Mutating a minibinder against a SnoaL-like domain-containing protein

Our target was a SnoaL-like domain-containing protein, with this sequence: MTTTATPLSVVVDYVNAVAEGDLDTIVAAFAEDATWAYPGDLPLSRVWRGRDAIINDFLGGAGALFAPGGTPQVALVNAFASGEQVLAEWTSTGITVNGHQYDNRCAGIFTVRDGKIVSVREYADTQHVERTLFG

Our starting design was a 67-residue minibinder: MKYIIVKIRFKYKDKYFFFYFLFKKDGSEEELKRAVRELIKNFLKYFFDDDDEDVLEGFEVEIVKED

Predicted complex (target, then binder):
């Protein structure tokens, strides 16, 4: 029996890989030219272009704003798919370098093609992000 | 292609920052140093709006062992 990756399974596996720190799965999840749009009007509120930038500059950069050993805990809440698109909801909690408790509810609309994430539009409480990561 | 995990620590404005950085396994030491400097430069530019290249001289790099 061969397992065929569905858009839903790709995104669920990605979010769980982030939660578990499974870097091989995280790297494999993105198309080389993927994009990630972060919401709001913050320093990270831009379109991150390319797998390497998403992983190292965006995810790595955001992660660096957390205290040592305080890397955010990510937990999948829900996900559902329609065609190539998947909406995923997750929580993210941690301790920032400024000593604040970060606790956010996030959602993303993922577009999946050929078993790879090609784009993400993220939504989150950017006021909370500003107060905890940048305040 | 296989990757190594590189742990980077640097100090900026009296705070320590830690990165876990994915780098190609067959890259040279010189390529790694350039990639680390670019990573820190981008971080400061994007997250702090800071182009000061002096901070690029004070970082520590540790390769996390992979089996």
């Amino acid at each position: 029996m061969t397992t065929t990756a569905t858009p839903l399974s790709v995104v669920v596996d990605y979010v769980n890989a982030v939660a578990e720190g499974d870097l091989d799965t995280i790297v494999a999840a993105f198309a080389e030219d993927a994009t990630w749009a972060y919401p709001g009007d913050l320093p990270l509120s831009r379109v991150w272009r390319g797998r390497d930038a998403i992983i190292n500059d965006f995810l790595g950069g955001a992660g660096a704003l957390f205290a040592p050993g305080g890397t955010p805990q990510v937990a999948l809440v829900n996900a559902f798919a329609s065609g190539e698109q998947v909406l995923a909801e997750w929580t993210s909690t941690g301790i920032t370098v400024n000593g604040h408790q970060y606790d956010n509810r996030c959602a993303g609309i993922f577009t999946v093609r050929d078993g790879k994430i090609v784009s993400v539009r993220e939504y989150a409480d950017t006021q909370h992000v500003e107060r905890t990561l940048f305040g | 292609m296989k990757y190594i995990i590189v742990k980077i620590r640097f100090k900026y404005k009296d705070k320590y920052f830690f990165f876990y950085f994915l780098f190609k396994k067959d890259g040279s030491e010189e390529e790694l140093k350039r990639a680390v400097r670019e990573l820190i430069k981008n971080f400061l530019k994007y997250f702090f709006d800071d182009d000061d290249e002096d901070v690029l001289e004070g970082f520590e790099v540790e390769i996390v062992k992979e089996d």

All the structures and outcomes here were predicted by computation, and none was measured.

1. The first candidate, bearing Leu22→Ser, was predicted to stick to the target about as well as the starting design. On the binder's second strand, Leu22 had rested against the target's Val27 and Ile55 and made a backbone hydrogen bond to its Asn56. Serine gave up the packing, kept the backbone bond and added another hydrogen bond to Asn56, so the polar gain may have offset the hydrophobic loss. The starting design stayed in place.

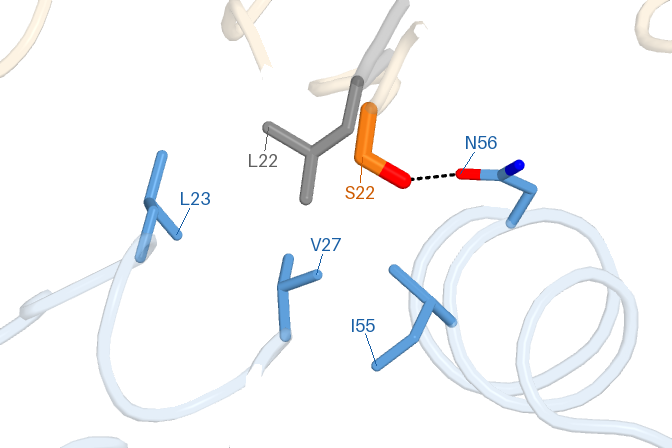
Leu22→Ser beside the target's Leu23, Val27, Ile55 and Asn56, with the old side chain gray, the new one orange and the target residues blue. Here and below, any dashes link polar atoms that lie close in one sampled model; a bond that most other predictions lack is treated as absent in the text.

2. Modelling of Tyr20→Asn/Asp67→Ser placed it above the starting design. Neither old residue had a steady contact with the target. The new Asn20, on the second strand, only grazed the target's Asn56, Ser67 at the end of the chain held no partner, and the binder's Phe18 lost its contact with the target's Pro68. These contacts did not explain the gain, but both mutations were carried forward.

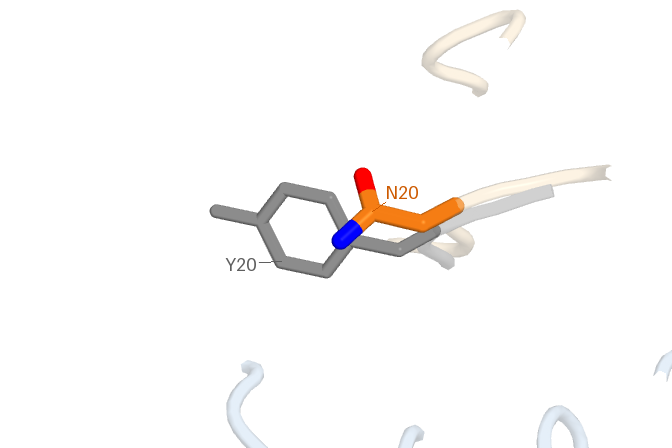
Tyr20→Asn, with no target residue near enough to be drawn.

3. With Phe19→Thr/Phe43→Gln, predicted binding deteriorated sharply relative to the best design so far. Phe19 on the second strand and Phe43 on the first helix had together covered the target's Gly60, Gly61, Ala64 and Leu65. Glycine and alanine leave a helix surface open for a broad ring to lie on. With polar residues in place of both rings, the binder could not be placed reliably, and the pair was dropped.

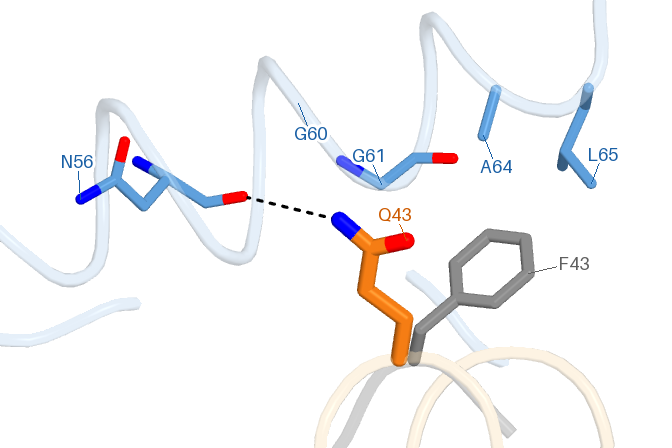
Phe43→Gln with the target's Asn56, Gly60, Gly61, Ala64 and Leu65.

4. The computed affinity of Phe19→Ser/Phe47→Ala showed a steep decline from the best design so far. Phe47, on the binder's first helix, had nestled among the target's Leu44, Trp48, Gly61, Ala62, Leu65 and Phe134. Alanine presumably left this hydrophobic pocket mostly empty, but the ring at position 19 was gone too, so the blame could not be divided. No convincing complex emerged, and neither mutation was kept.

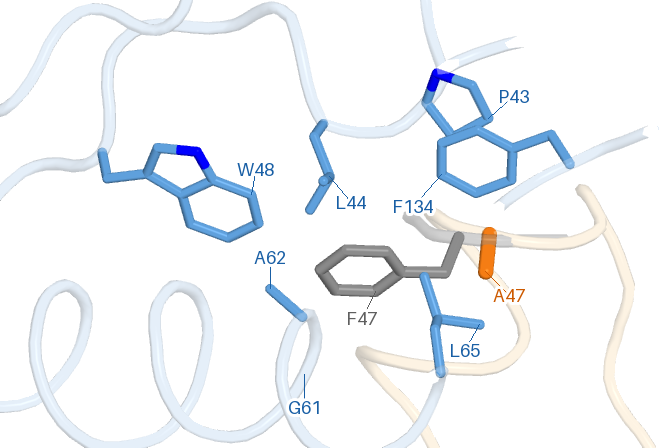
Phe47→Ala among target residues including Leu44, Trp48, Leu65 and Phe134.

5. The binder bearing Asn20→Tyr/Leu39→Ser was expected to hold the target less well than the best design so far. The restored tyrosine only brushed the target's Gly60 and Gly69. On the first helix, Leu39 had leaned on the target's Asn56, whereas serine just reached its Asp57. The lost packing, the return of tyrosine or both may have been responsible, and the candidate was set aside.

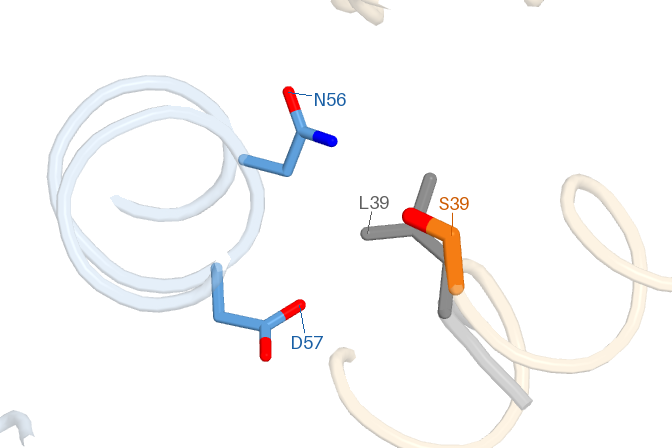
Leu39→Ser next to the target's Asn56 and Asp57.

6. The prediction for Phe47→Gln put it far below the best design so far. There was no trustworthy bound arrangement, and this time a single mutation accounted for the drop. Glutamine has reasonable length, but its amide is costly to bury among the target's Leu44, Leu65 and Phe134. That pocket appeared to need a large nonpolar side chain, and Phe47 stayed.

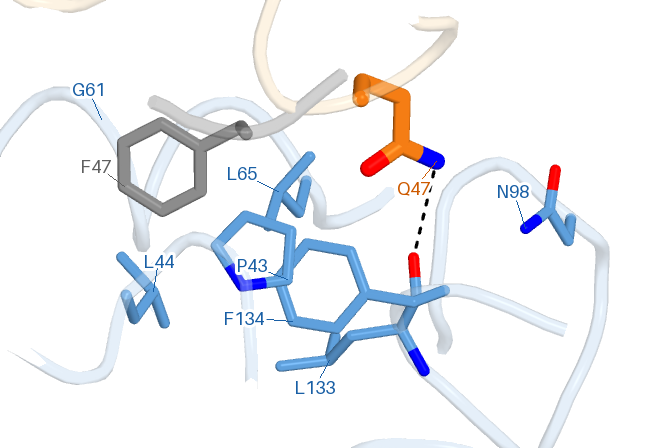
Phe47→Gln with target residues including Pro43, Leu44, Leu65 and Phe134.

7. For Lys15→Met/Asn42→His, modelled binding weakened relative to the best design so far. Lys15, on the second strand, had hydrogen-bonded to the target's Asn98, while methionine, which lacks a donor, merely skimmed Val97 and Asn98. On the first helix, histidine turned a faint contact with the target's Asp57 into packing and a hydrogen bond. However, the binder's Phe19 also came away from the target's Gly60 and Gly61. The losses seemed to outweigh the gain, and both mutations were discarded.

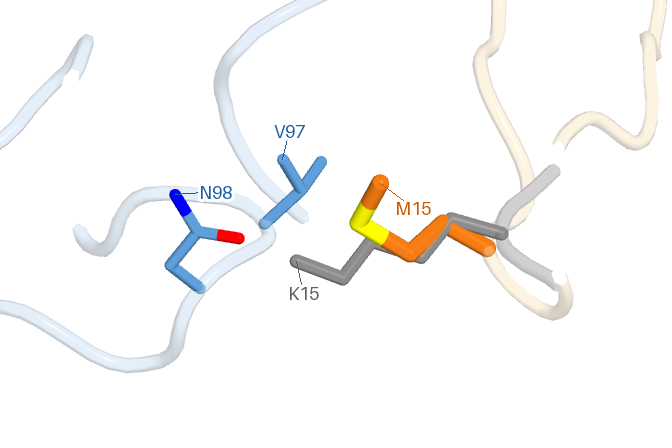
Lys15→Met near the target's Val97 and Asn98.

8. The predicted affinity of Phe43→Tyr fell far short of the best design so far. Phe43 had fitted against the target's Gly61, Ala64 and Leu65, and one added hydroxyl left the binder with no reliable placement. The site probably offered that group neither room nor a hydrogen-bonding partner. Phenylalanine was retained.

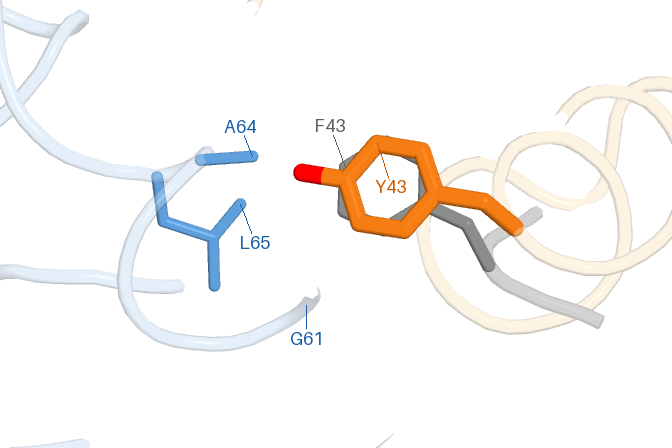
Phe43→Tyr facing the target's Gly61, Ala64 and Leu65.

9. The binder bearing Ile5→Leu/Tyr46→Asn was predicted to stick better than the best design so far. On the first strand, leucine met the target's Leu23 as isoleucine had. On the first helix, Tyr46 had lain against the target's Arg46 and Trp48; asparagine preserved both contacts and added hydrogen bonds to Arg46, including a backbone bond. Those bonds were a plausible source of the gain, although neither mutation was tested alone. Both were adopted.

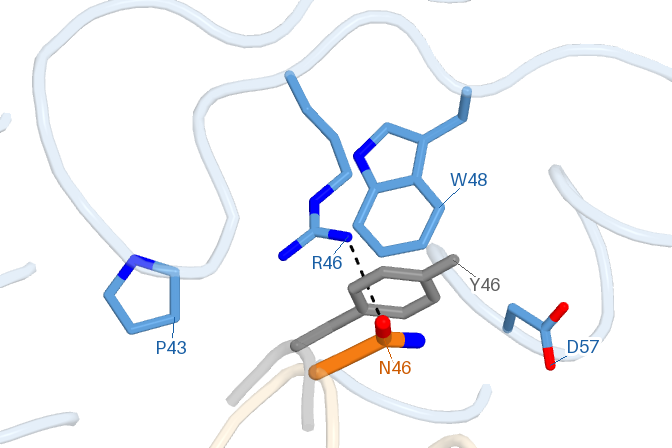
Tyr46→Asn with the target's Pro43, Arg46, Trp48 and Asp57.

10. Modelling ranked Phe18→Tyr/Leu22→Ile above the best design so far. Both second-strand positions kept their target partners: Pro68, which was back in contact with position 18 before this change, and Leu23, Ile55 and Asn56 for position 22. Elsewhere, the binder's Tyr3 gained a backbone hydrogen bond to the target's Asp24. Isoleucine's preference for strands might have helped, but the contacts at the mutated sites gave no clear explanation. The pair went forward.

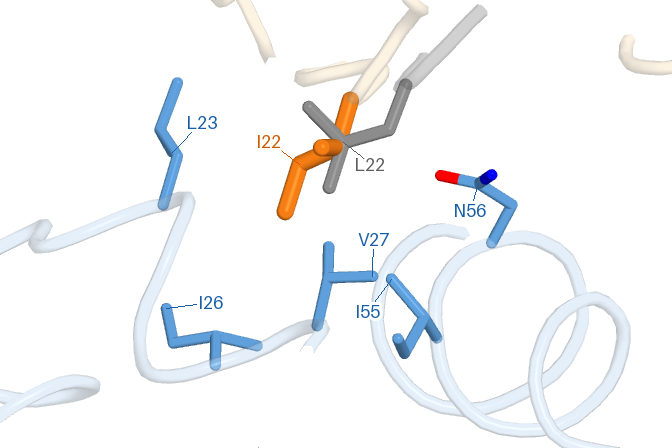
Leu22→Ile beside the target's Leu23, Ile26, Val27, Ile55 and Asn56.

11. With Leu5→Asp/Leu39→Val, computed binding deteriorated relative to the best design so far. Position 5 touched the target's Leu23 only lightly before and after, but now carried a charge beside that nonpolar residue. At position 39, the shorter valine lost leucine's hold on the target's Asn56, and valine is also less suited to a helix. Either change could have hurt, and neither was kept.

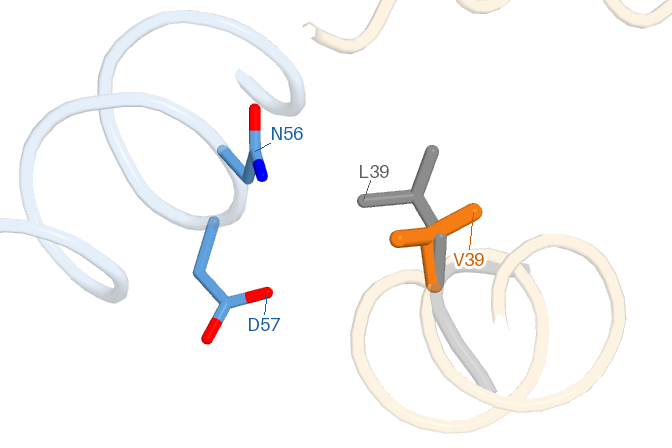
Leu39→Val with the target's Asn56 and Asp57.

12. The expected affinity of Phe48→Ile showed a large decline from the best design so far. Phe48, on the first helix, had pressed against the target's Leu65, whereas isoleucine made no lasting contact. The bond from the binder's Tyr3 to the target's Asp24 also disappeared. Being hydrophobic was apparently not enough here without the ring's reach and shape, so Phe48 remained.

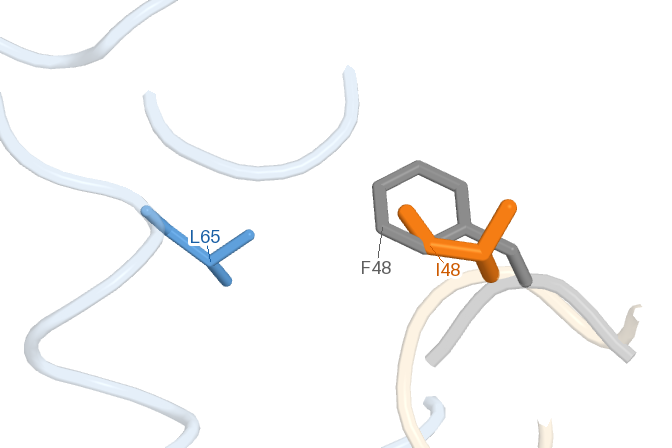
Phe48→Ile and the target's Leu65.

13. The binder bearing Phe19→Leu/Ile22→Phe was predicted to grip less well than the best design so far. Leu19 still met the target's Ala64 but no longer covered Gly60 and Gly61. Phe22 kept isoleucine's contacts and added the target's Val27, while the binder's Tyr3 lost its bond to the target's Asp24. Uncovering the glycines may have cost more than the added packing returned, or Phe22 may have been too bulky. The candidate was dropped.

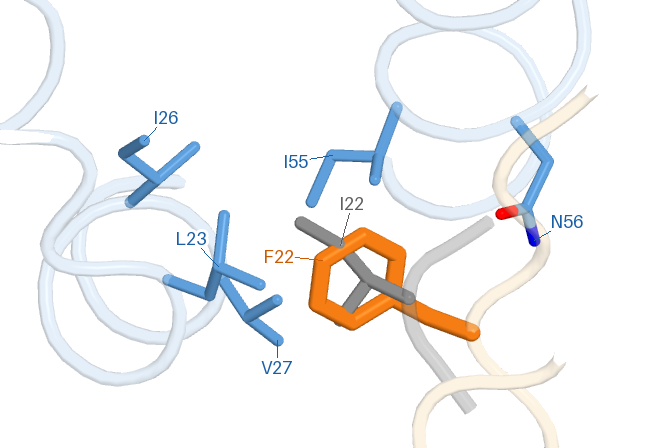
Ile22→Phe among the target's Leu23, Ile26, Val27, Ile55 and Asn56.

14. The calculation for Leu5→Tyr/Ile22→Ala placed it below the best design so far. Tyr5 settled against the target's Leu23 and Asp24 and hydrogen-bonded to the latter, which also gained a salt bridge with the binder's Lys65 but lost its bond to Tyr3. Ala22 kept only the backbone bond to the target's Asn56, and the binder's Asn46 left the target's Trp48. Since serine had earlier been tolerated at position 22, small size alone was an uncertain explanation. Neither mutation survived.

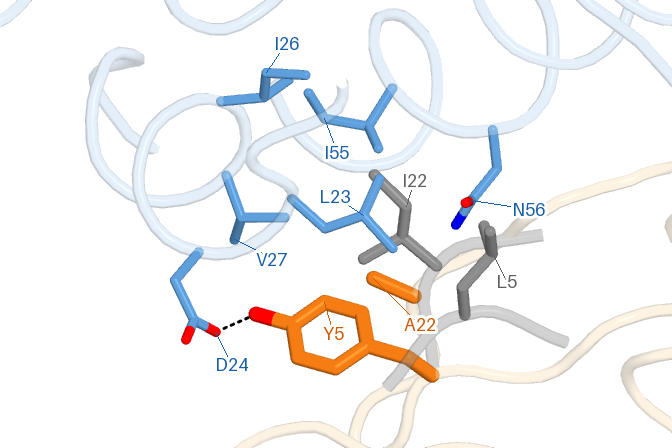
Leu5→Tyr/Ile22→Ala with target residues including Leu23, Asp24, Ile55 and Asn56.

15. For Asn20→Asp/Phe48→Asp, predicted binding became much weaker than in the best design so far. No dependable complex was obtained. Asn20 had lightly touched the target's Gly60 and its loop from Gly69 to Thr71, where a carboxylate might be repelled by backbone oxygens. Losing the Phe48 ring from the target's Leu65 could have been enough by itself, given the isoleucine result. Both mutations were left behind.

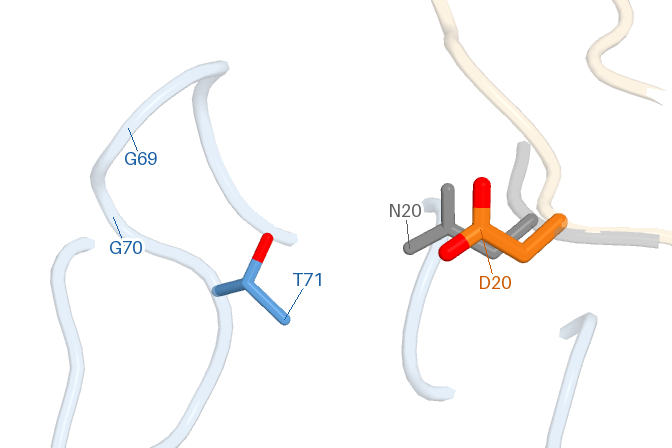
Asn20→Asp by the target's Gly69, Gly70 and Thr71.

16. The computed affinity of Val36→Ser showed an improvement over the best design so far. This first-helix position had no steady target contact with either side chain. Elsewhere, the binder's Asn20 gained a hydrogen bond to the backbone of the target's Gly70, Ile22 reached the target's Ile26, and Tyr3 exchanged its bond to the target's Asp24 for packing against Leu23. The effect was presumably indirect, perhaps a small shift of the helix against the sheet. Ser36 was carried forward.

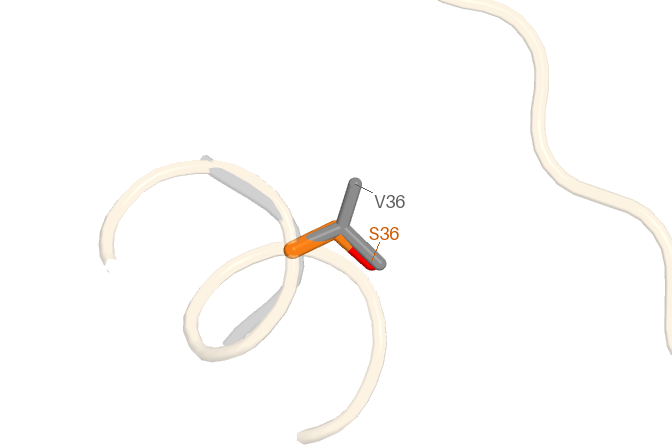
Val36→Ser, with no target residue close enough to appear.

17. The binder bearing Asp14→Gly was expected to stick about as well as the best design so far. Neither residue at this loop position engaged the target, and no contacts changed elsewhere. The charge there seemed to matter little, and the design kept Asp14.

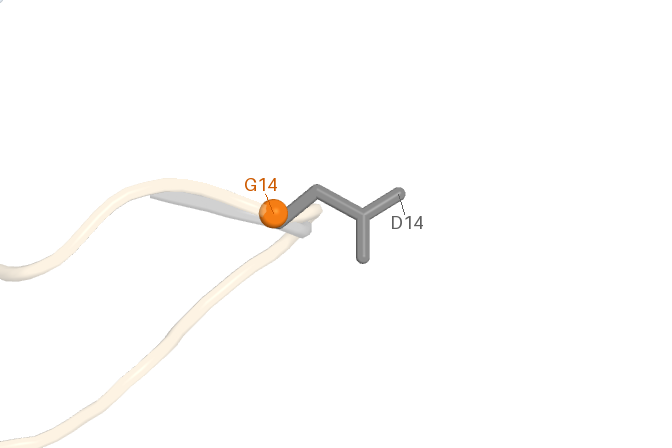
Asp14→Gly, with no target residue within drawing distance.

18. Modelling of Phe19→Tyr placed it above the best design so far. The ring still covered the target's Gly60, Gly61 and Ala64, and tyrosine added hydrogen bonds to the target's backbone at Asn56 and Gly61, although the binder's Phe47 lost touch with the target's Ala62. The same substitution had been very costly at position 43; the likely difference was that here the hydroxyl found partners without displacing the ring. Tyr19 was kept.

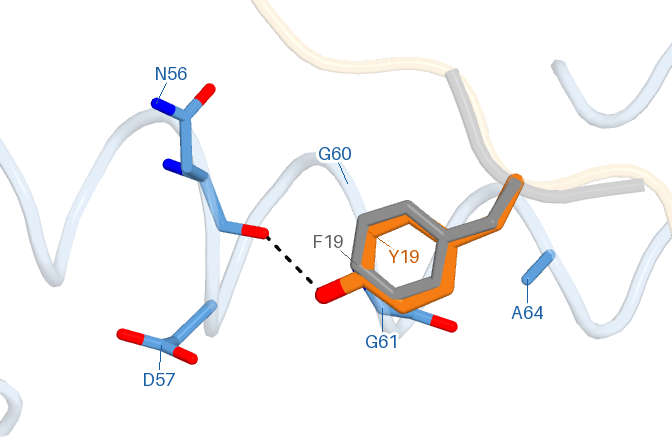
Phe19→Tyr with the target's Asn56, Asp57, Gly60, Gly61 and Ala64.

That brought us to the best design overall: MKYILVKIRFKYKDKYFYYNFIFKKDGSEEELKRASRELIKNFLKNFFDDDDEDVLEGFEVEIVKES

It carried Ile5→Leu/Phe18→Tyr/Phe19→Tyr/Tyr20→Asn/Leu22→Ile/Val36→Ser/Tyr46→Asn/Asp67→Ser. It was predicted to bind far better than the starting design, and its interface was modelled with confidence.

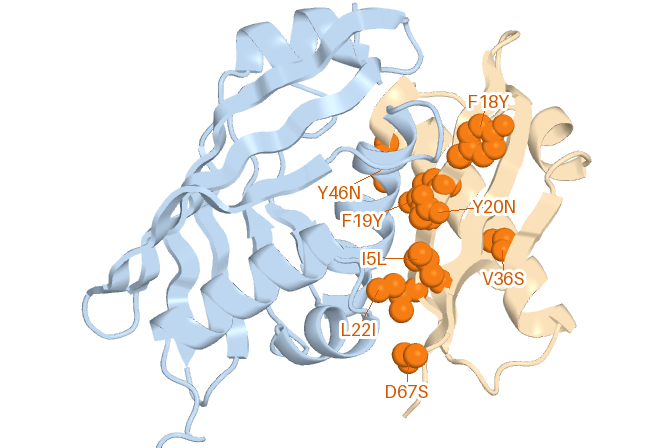
The whole final complex, with the target pale blue, the binder pale orange and the side chains that differ from the start as orange spheres.

So what did this target want from a binder? Above all, the predictions favored phenylalanine at positions 43, 47 and 48 of the first helix, gathered around the target's Leu65, with Phe47 reaching toward its Leu44, Trp48 and Phe134. On the second strand, they favored a ring at position 19 over the target's Gly60, Gly61 and Ala64, preferably tyrosine, which could also bond to the backbone.

Around that core, the evidence came mostly from paired mutations and was less certain. The favored design used Asn46 to bond to the target's Arg46, Asn20 to its Gly69 and Gly70, and Lys15 to its Asn98. Leu39 supplied packing against the target's Asn56, and Leu5 and Ile22 covered the nonpolar patch around its Leu23, while the backbone bond at position 22 persisted with every side chain tried. Ser36 helped without any steady target contact.

The predictions argued against shrinking the core rings or making them polar, with Tyr19 as the exception, and even tyrosine at position 43 or isoleucine at position 48 fared very badly. They favored added hydrogen bonds when the aromatic packing stayed in place.